Editing a minibinder against a CinA C-terminal domain-containing protein from Rickettsiales

Target sequence: MLDSQLIAIVEKIKTAAQKGVTISAAESCTGGMLAAYLTAISGSSKYFHGGIVSYSNSAKINLLSVNVGTLEKFGAVSEETAREMATGARKVLASDLAISITGIAGDTGGTRDKPIGMVCFAIANNEGVQSYTHHFTGDRTEVRQQACKIALELLLAKMTRI

Starting design: SEEERERLRKIRELRRQLEGVRENTVRLIVEAGMDEESSLEDALKFIDYQAERRGVSEEDAEEIKREFERDAKELIRRRRAAQ

The structures and binding effects described here, however plausible, were computed rather than measured.

Trial 1 made the edit F46V in the binder's second helix, where the phenylalanine rested on target P115, H135 and T137. The predicted effect was strongly unfavorable. The variant had no reliable placement on the target, probably because valine was too short to cover the surface that the ring had covered. The starting design remained the incumbent.

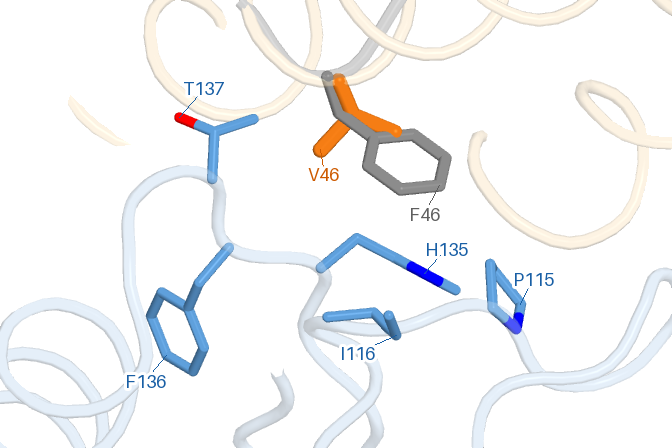
F46V laid onto the earlier design's pose, with the old side chain gray, the new one orange and target residues, including P115, H135 and T137, blue. Only one of the repeated predictions is pictured each time, with dashes for its possible hydrogen bonds; the text goes by what most predictions agree on, which may be fewer bonds.

Trial 2 combined R27M and A32L in the first helix. R27 had formed a salt bridge with target E79 and a hydrogen bond to the backbone of S131, while A32 lay against target Y132. This binder was a far weaker predicted hit than the incumbent, with no dependable bound arrangement. Methionine could not replace arginine's polar interactions, and leucine may have crowded the tyrosine, but the two effects could not be separated.

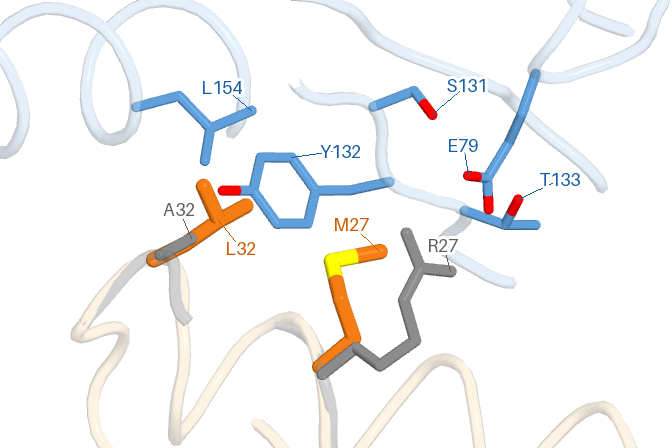
R27M and A32L laid onto the earlier design's pose, near target E79, S131 and Y132.

Trial 3 paired E31L, in the first helix, with K45L, in the second. E31 had only grazed target Y132 and R161, and K45 had grazed target T137. With these edits, modelled binding came out far weaker, and the binder found no clear position. Such faint contacts did not explain so large a loss.

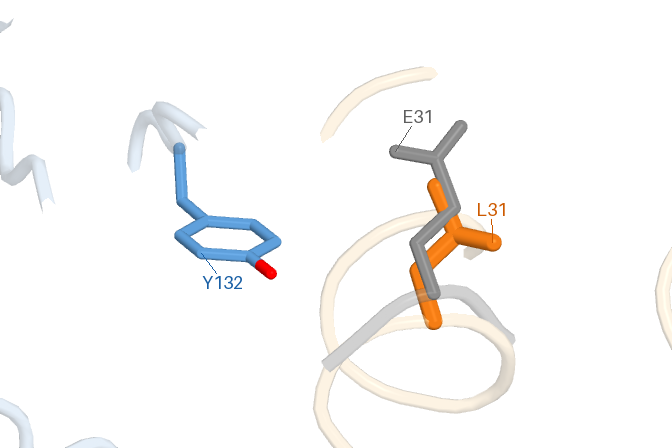
E31L beside target Y132.

Trial 4 combined E13D and F46I. In the first helix, E13 had made a salt bridge with target R112, while F46 covered target P115, H135 and T137. The pair was predicted to be strongly unfavorable, again without a trustworthy complex. Isoleucine, branched near the backbone like valine, may have been a poor substitute for the flat ring, though the shortened acid could also have contributed.

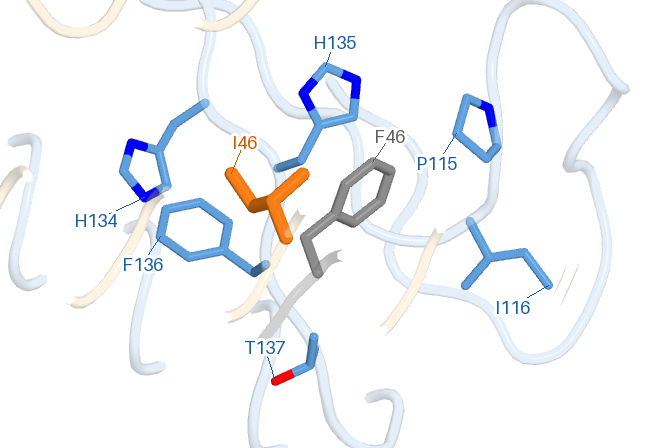
F46I near target P115, H135 and T137.

Trial 5 made N24D in the first helix, where the asparagine had packed against target T133 and hydrogen-bonded to H135. The binder was a stronger predicted hit and became the incumbent. Aspartate kept both interactions, despite placing its negative charge near target E79. Elsewhere, binder E13 lost its salt bridge with target R112, and binder R54 no longer sat close to that same positive residue. A carboxylate may have been a better hydrogen-bond partner for the histidine, though the contacts did not settle the reason.

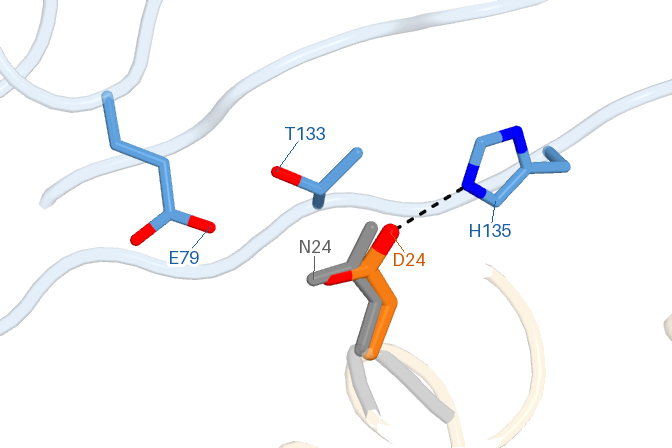
N24D with target E79, T133 and H135.

Trial 6 combined M34L and R54M. In the incumbent, M34, on the loop after the first helix, lay against target E153 and L154, while R54, in the second helix, had no lasting contact. With these edits, computed binding came out stronger, and both were carried forward. L34 touched target I150 as well as E153 and L154, M54 stayed clear of the target, and the salt bridge from binder E13 to target R112 returned. Leucine plausibly fitted this largely nonpolar face of the target's helix better, but neither edit was tested alone.

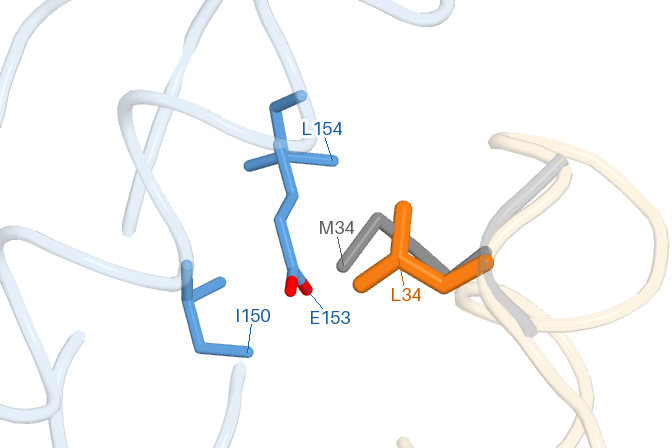
M34L against target I150, E153 and L154.

Trial 7 paired R27N with D42E. R27 had held target E79 and the S131 backbone, and D42, in the second helix, had packed against and hydrogen-bonded to target H134. The predicted effect was unfavorable. N27 only brushed target Y132, and E42 only brushed H134 and Q146. Binder F46 also lost target P115, and binder R16 moved away from the like charge of target R112. Asparagine presumably lacked the reach and charge for the salt bridge, while glutamate may have been too long for the hydrogen bond.

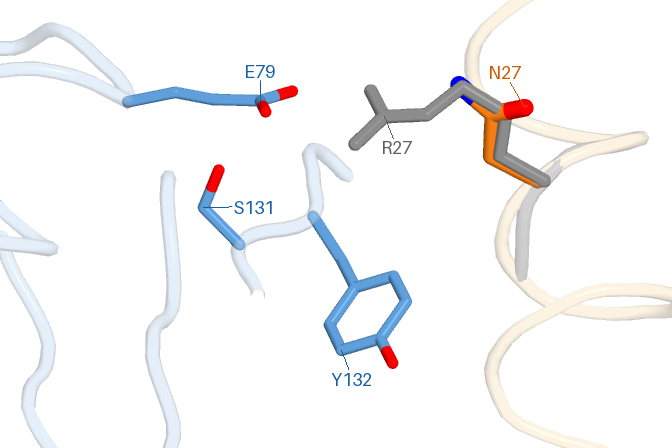
R27N near target E79, S131 and Y132.

Trial 8 made S39I and Y49S, both in the second helix. S39 had no consistent contact, and Y49 had rested on target T137. This binder was a far stronger predicted hit and took over as the incumbent. I39 now packed against target H134, while S49 scarcely reached T137. The added nonpolar contact with the histidine ring was a likely benefit, but removing the bulky tyrosine might also have let the helix settle, so the credit belonged to the pair.

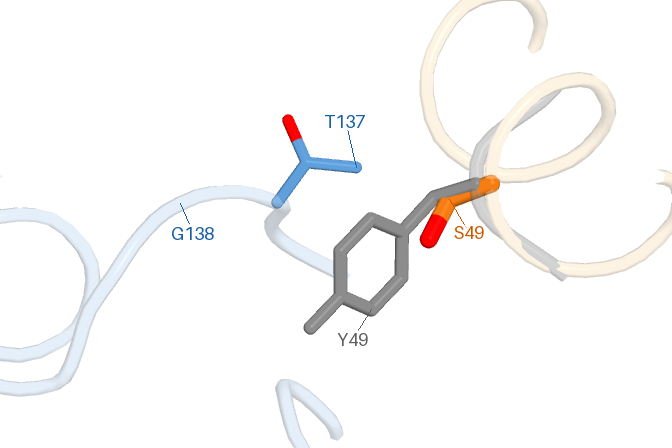
Y49S beside target T137 and G138.

Trial 9 made D42K alone, replacing the aspartate that lay against target H134 and hydrogen-bonded to it. With this edit, predicted binding came out far weaker. The lysine made only glancing contact with target H134, H135 and Q146, and the hydrogen bond was gone. Together with the earlier glutamate, this suggested that the site suited a short acid. A positive charge in the neighborhood of target K149 may have added to the cost.

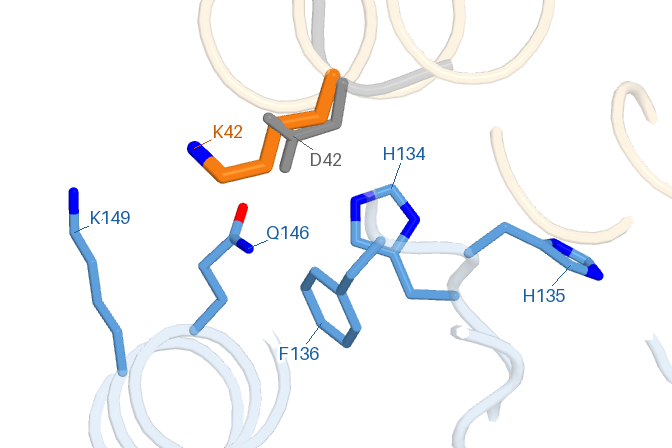
D42K near target H134, H135, Q146 and K149.

Trial 10 combined E31Q and F46L. E31 had been at the fringe of target Y132 and R161, and F46 in the incumbent sat on target P115 and H135. The computed effect was unfavorable. Q31 packed on Y132 and gained a backbone hydrogen bond with R161, while L46 touched H135 and T137 but not P115. Losing the proline contact may have outweighed the gains at position 31.

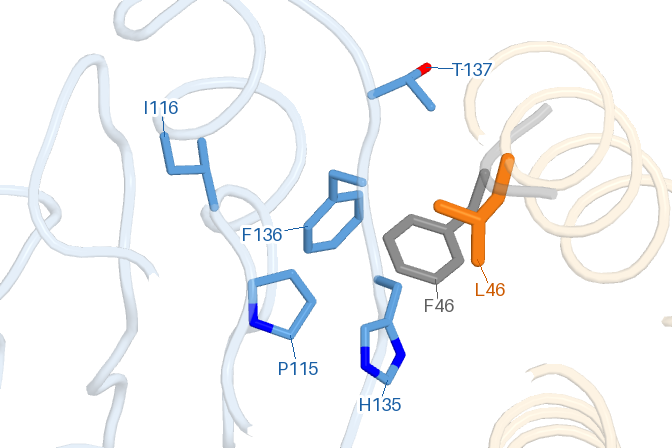
F46L near target P115, H135 and T137.

Trial 11 made F46Y, adding a hydroxyl to the ring that lay on target P115 and H135. The binder was a weaker predicted hit than the incumbent. Like leucine, tyrosine contacted H135 and T137 and missed P115. An aromatic ring alone was apparently not enough, and the polar tip may have kept it from seating against the proline.

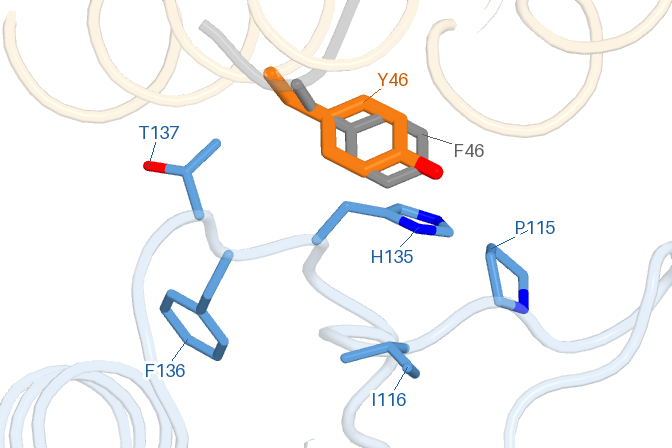
F46Y near target P115, H135 and T137.

Trial 12 paired D24L with L28Y in the first helix. D24 had packed on target T133 and hydrogen-bonded to H135, close to E79, while L28 lay across target Y132 and H134. With these edits, modelled binding came out far weaker. L24 touched target Y132, T133 and H134 but could not keep the hydrogen bond. Y28 retained leucine's partners, reached target I150 and hydrogen-bonded to H134. Binder S49 gained packing on target T137, while binder L34 lost I150. The new contacts probably did not make up for the missing bond to H135, and the tyrosine may have displaced L34.

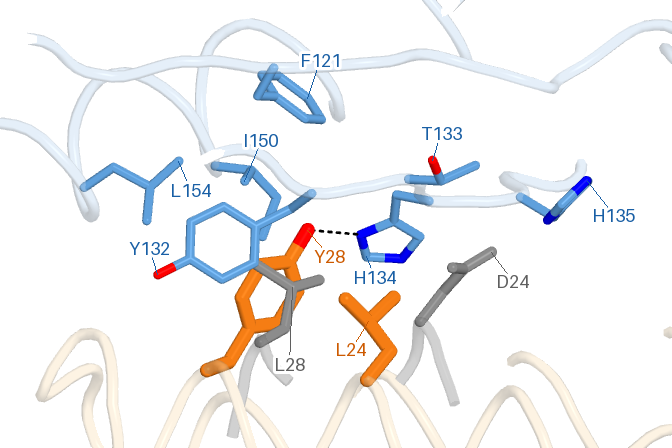
D24L and L28Y among target Y132, T133, H134, H135 and I150.

Trial 13 combined L28H and F46V, replacing the leucine on target Y132 and H134 and the phenylalanine on target P115 and H135. The pair was predicted to be strongly unfavorable. H28 kept both neighbors and added a hydrogen bond to the backbone of target T133. V46 touched target H135, F136 and T137 but not P115, and binder L34 lost target I150. Since F46V alone had been very costly in the starting design, the histidine's share remained uncertain.

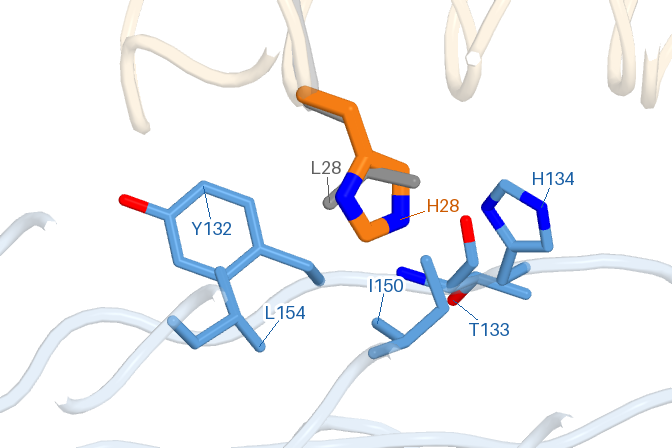
L28H near target Y132, T133 and H134.

Trial 14 made L28K with F46V, again removing the side chains that lay on target Y132 and H134 and on target P115 and H135. This binder was a far weaker predicted hit. K28 packed on Y132 and H134 and bonded to the target T133 backbone, while V46 reached only H135. Binder V21 lost target H135, and binder I39 lost target H134. Here too, a new backbone hydrogen bond seemed unable to offset thinner nonpolar packing.

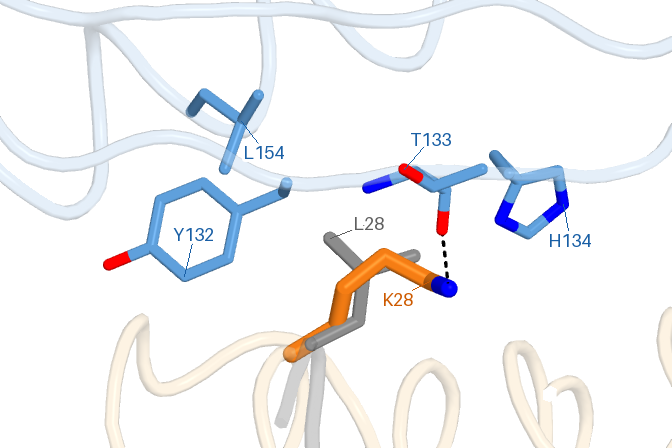
L28K near target Y132, T133 and H134.

Trial 15 paired D24L with F46E. Both old residues had engaged target H135, with D24 also on T133 and F46 also on P115. With these edits, computed binding came out far weaker. The binder shifted on the target, leaving L24 on T133 alone and E46 on H135 alone, and binder V21 and I39 lost their histidine contacts. Removing both the hydrogen bond and the ring at H135 probably loosened the whole interface.

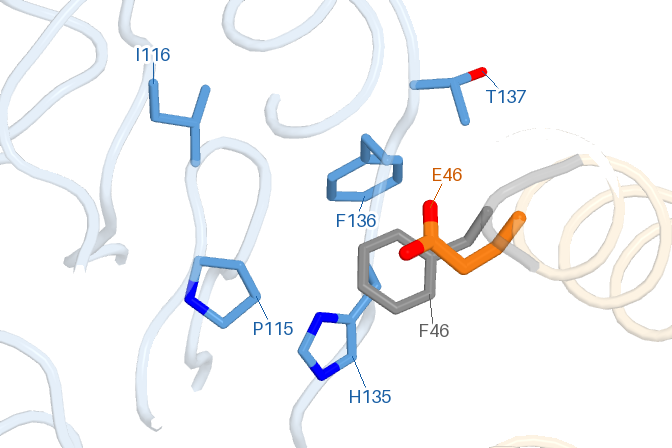
F46E near target P115, H135 and T137.

Trial 16 made R9A in the first helix, where the arginine had no persistent contact with the target. The edit had essentially no predicted effect, and the incumbent stayed. Alanine made no lasting contact either, consistent with a position outside the interface.

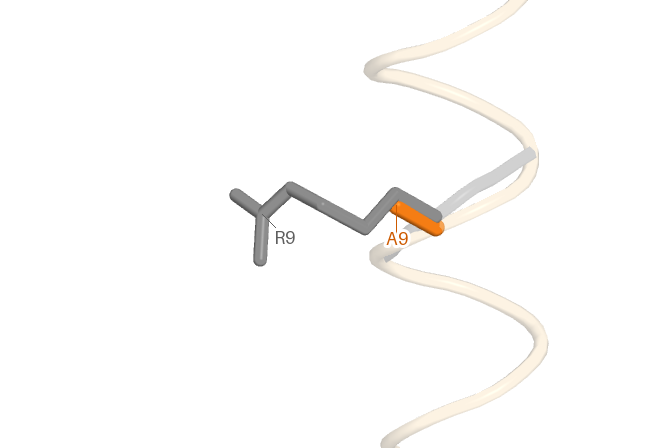
R9A, with no target residue close enough to be drawn.

Trial 17 combined L34S and K45L. L34 had covered target I150, E153 and L154, and K45 had just reached target T137. The binder was a weaker predicted hit. S34 merely skimmed L154, while L45 was as marginal at T137 as the lysine had been. The small polar serine probably left the nonpolar patch uncovered, although K45L had also been part of an earlier losing pair and could have contributed.

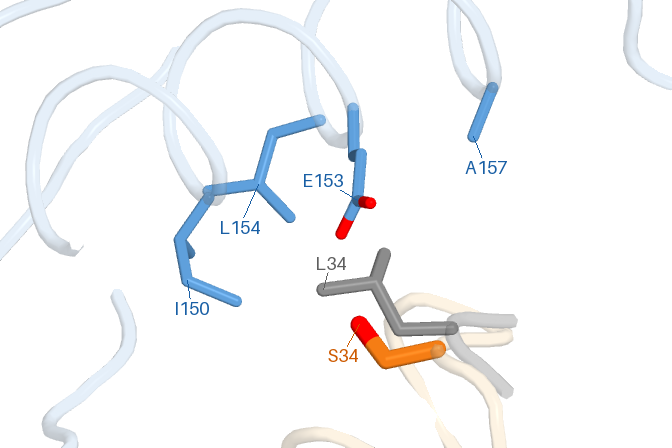
L34S near target I150, E153 and L154.

Trial 18 paired E13A with A32G. In the incumbent, E13 made only slight contact with target R112, and A32 rested on target Y132. With these edits, predicted binding came out about equal, and the incumbent was kept. A13 had no regular contact, and G32 lightly touched target Y132, L154, A157 and R161. Binder L28 gained packing on target L154, and binder E31 gained a backbone hydrogen bond with target Y132. These may have offset the lost methyl group, and E13 appeared dispensable.

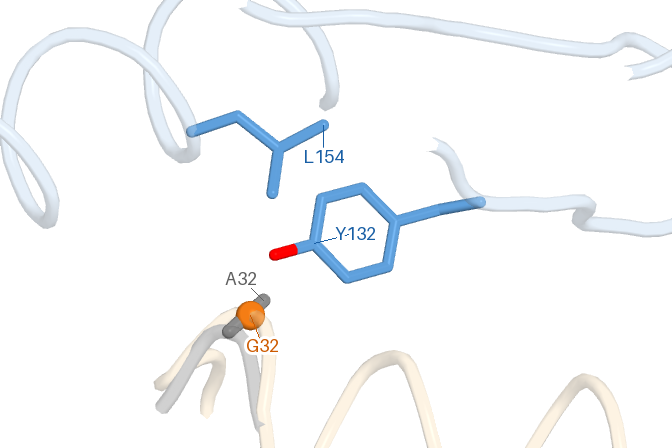
A32G beside target Y132 and L154.

The best design overall was the one from trial 8, carrying N24D, M34L, S39I, Y49S and R54M. It was predicted to bind far better than the starting design, and its interface was modelled with confidence.

Final design: SEEERERLRKIRELRRQLEGVREDTVRLIVEAGLDEESILEDALKFIDSQAERMGVSEEDAEEIKREFERDAKELIRRRRAAQ

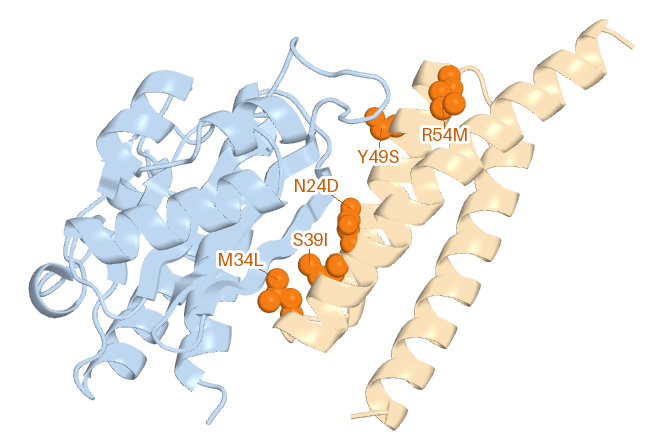
The whole final complex, with the target pale blue, the binder pale orange and the side chains that differ from the start as orange spheres.

The predictions favored a binder that covered the target's strand from S131 to H135 with nonpolar side chains and a few well-placed polar ones. The clearest preferences, each backed by a single edit, were phenylalanine at binder position 46, on target P115 and H135, aspartate over asparagine at 24, bonded to H135, and aspartate over lysine at 42, bonded to H134. Support from paired edits pointed to arginine at 27 for target E79 and the S131 backbone, leucine at 28 across Y132 and H134, a small residue at 32 against Y132, and leucine at 34 on I150, E153 and L154. Isoleucine at 39, on target H134, was favored together with serine at 49. In the final model, binder V21 also packed on target H135, and binder R16 formed a salt bridge with target D113, though neither was edited. Binder positions 9 and 13 appeared tolerant.

The predictions argued against replacing F46, even with tyrosine, against lengthening or reversing the charge of D42, and against trading the polar side chains at 24 and 27 for nonpolar ones. Extra hydrogen bonds from positions 28 and 31 did not rescue designs that had given up F46 or D24.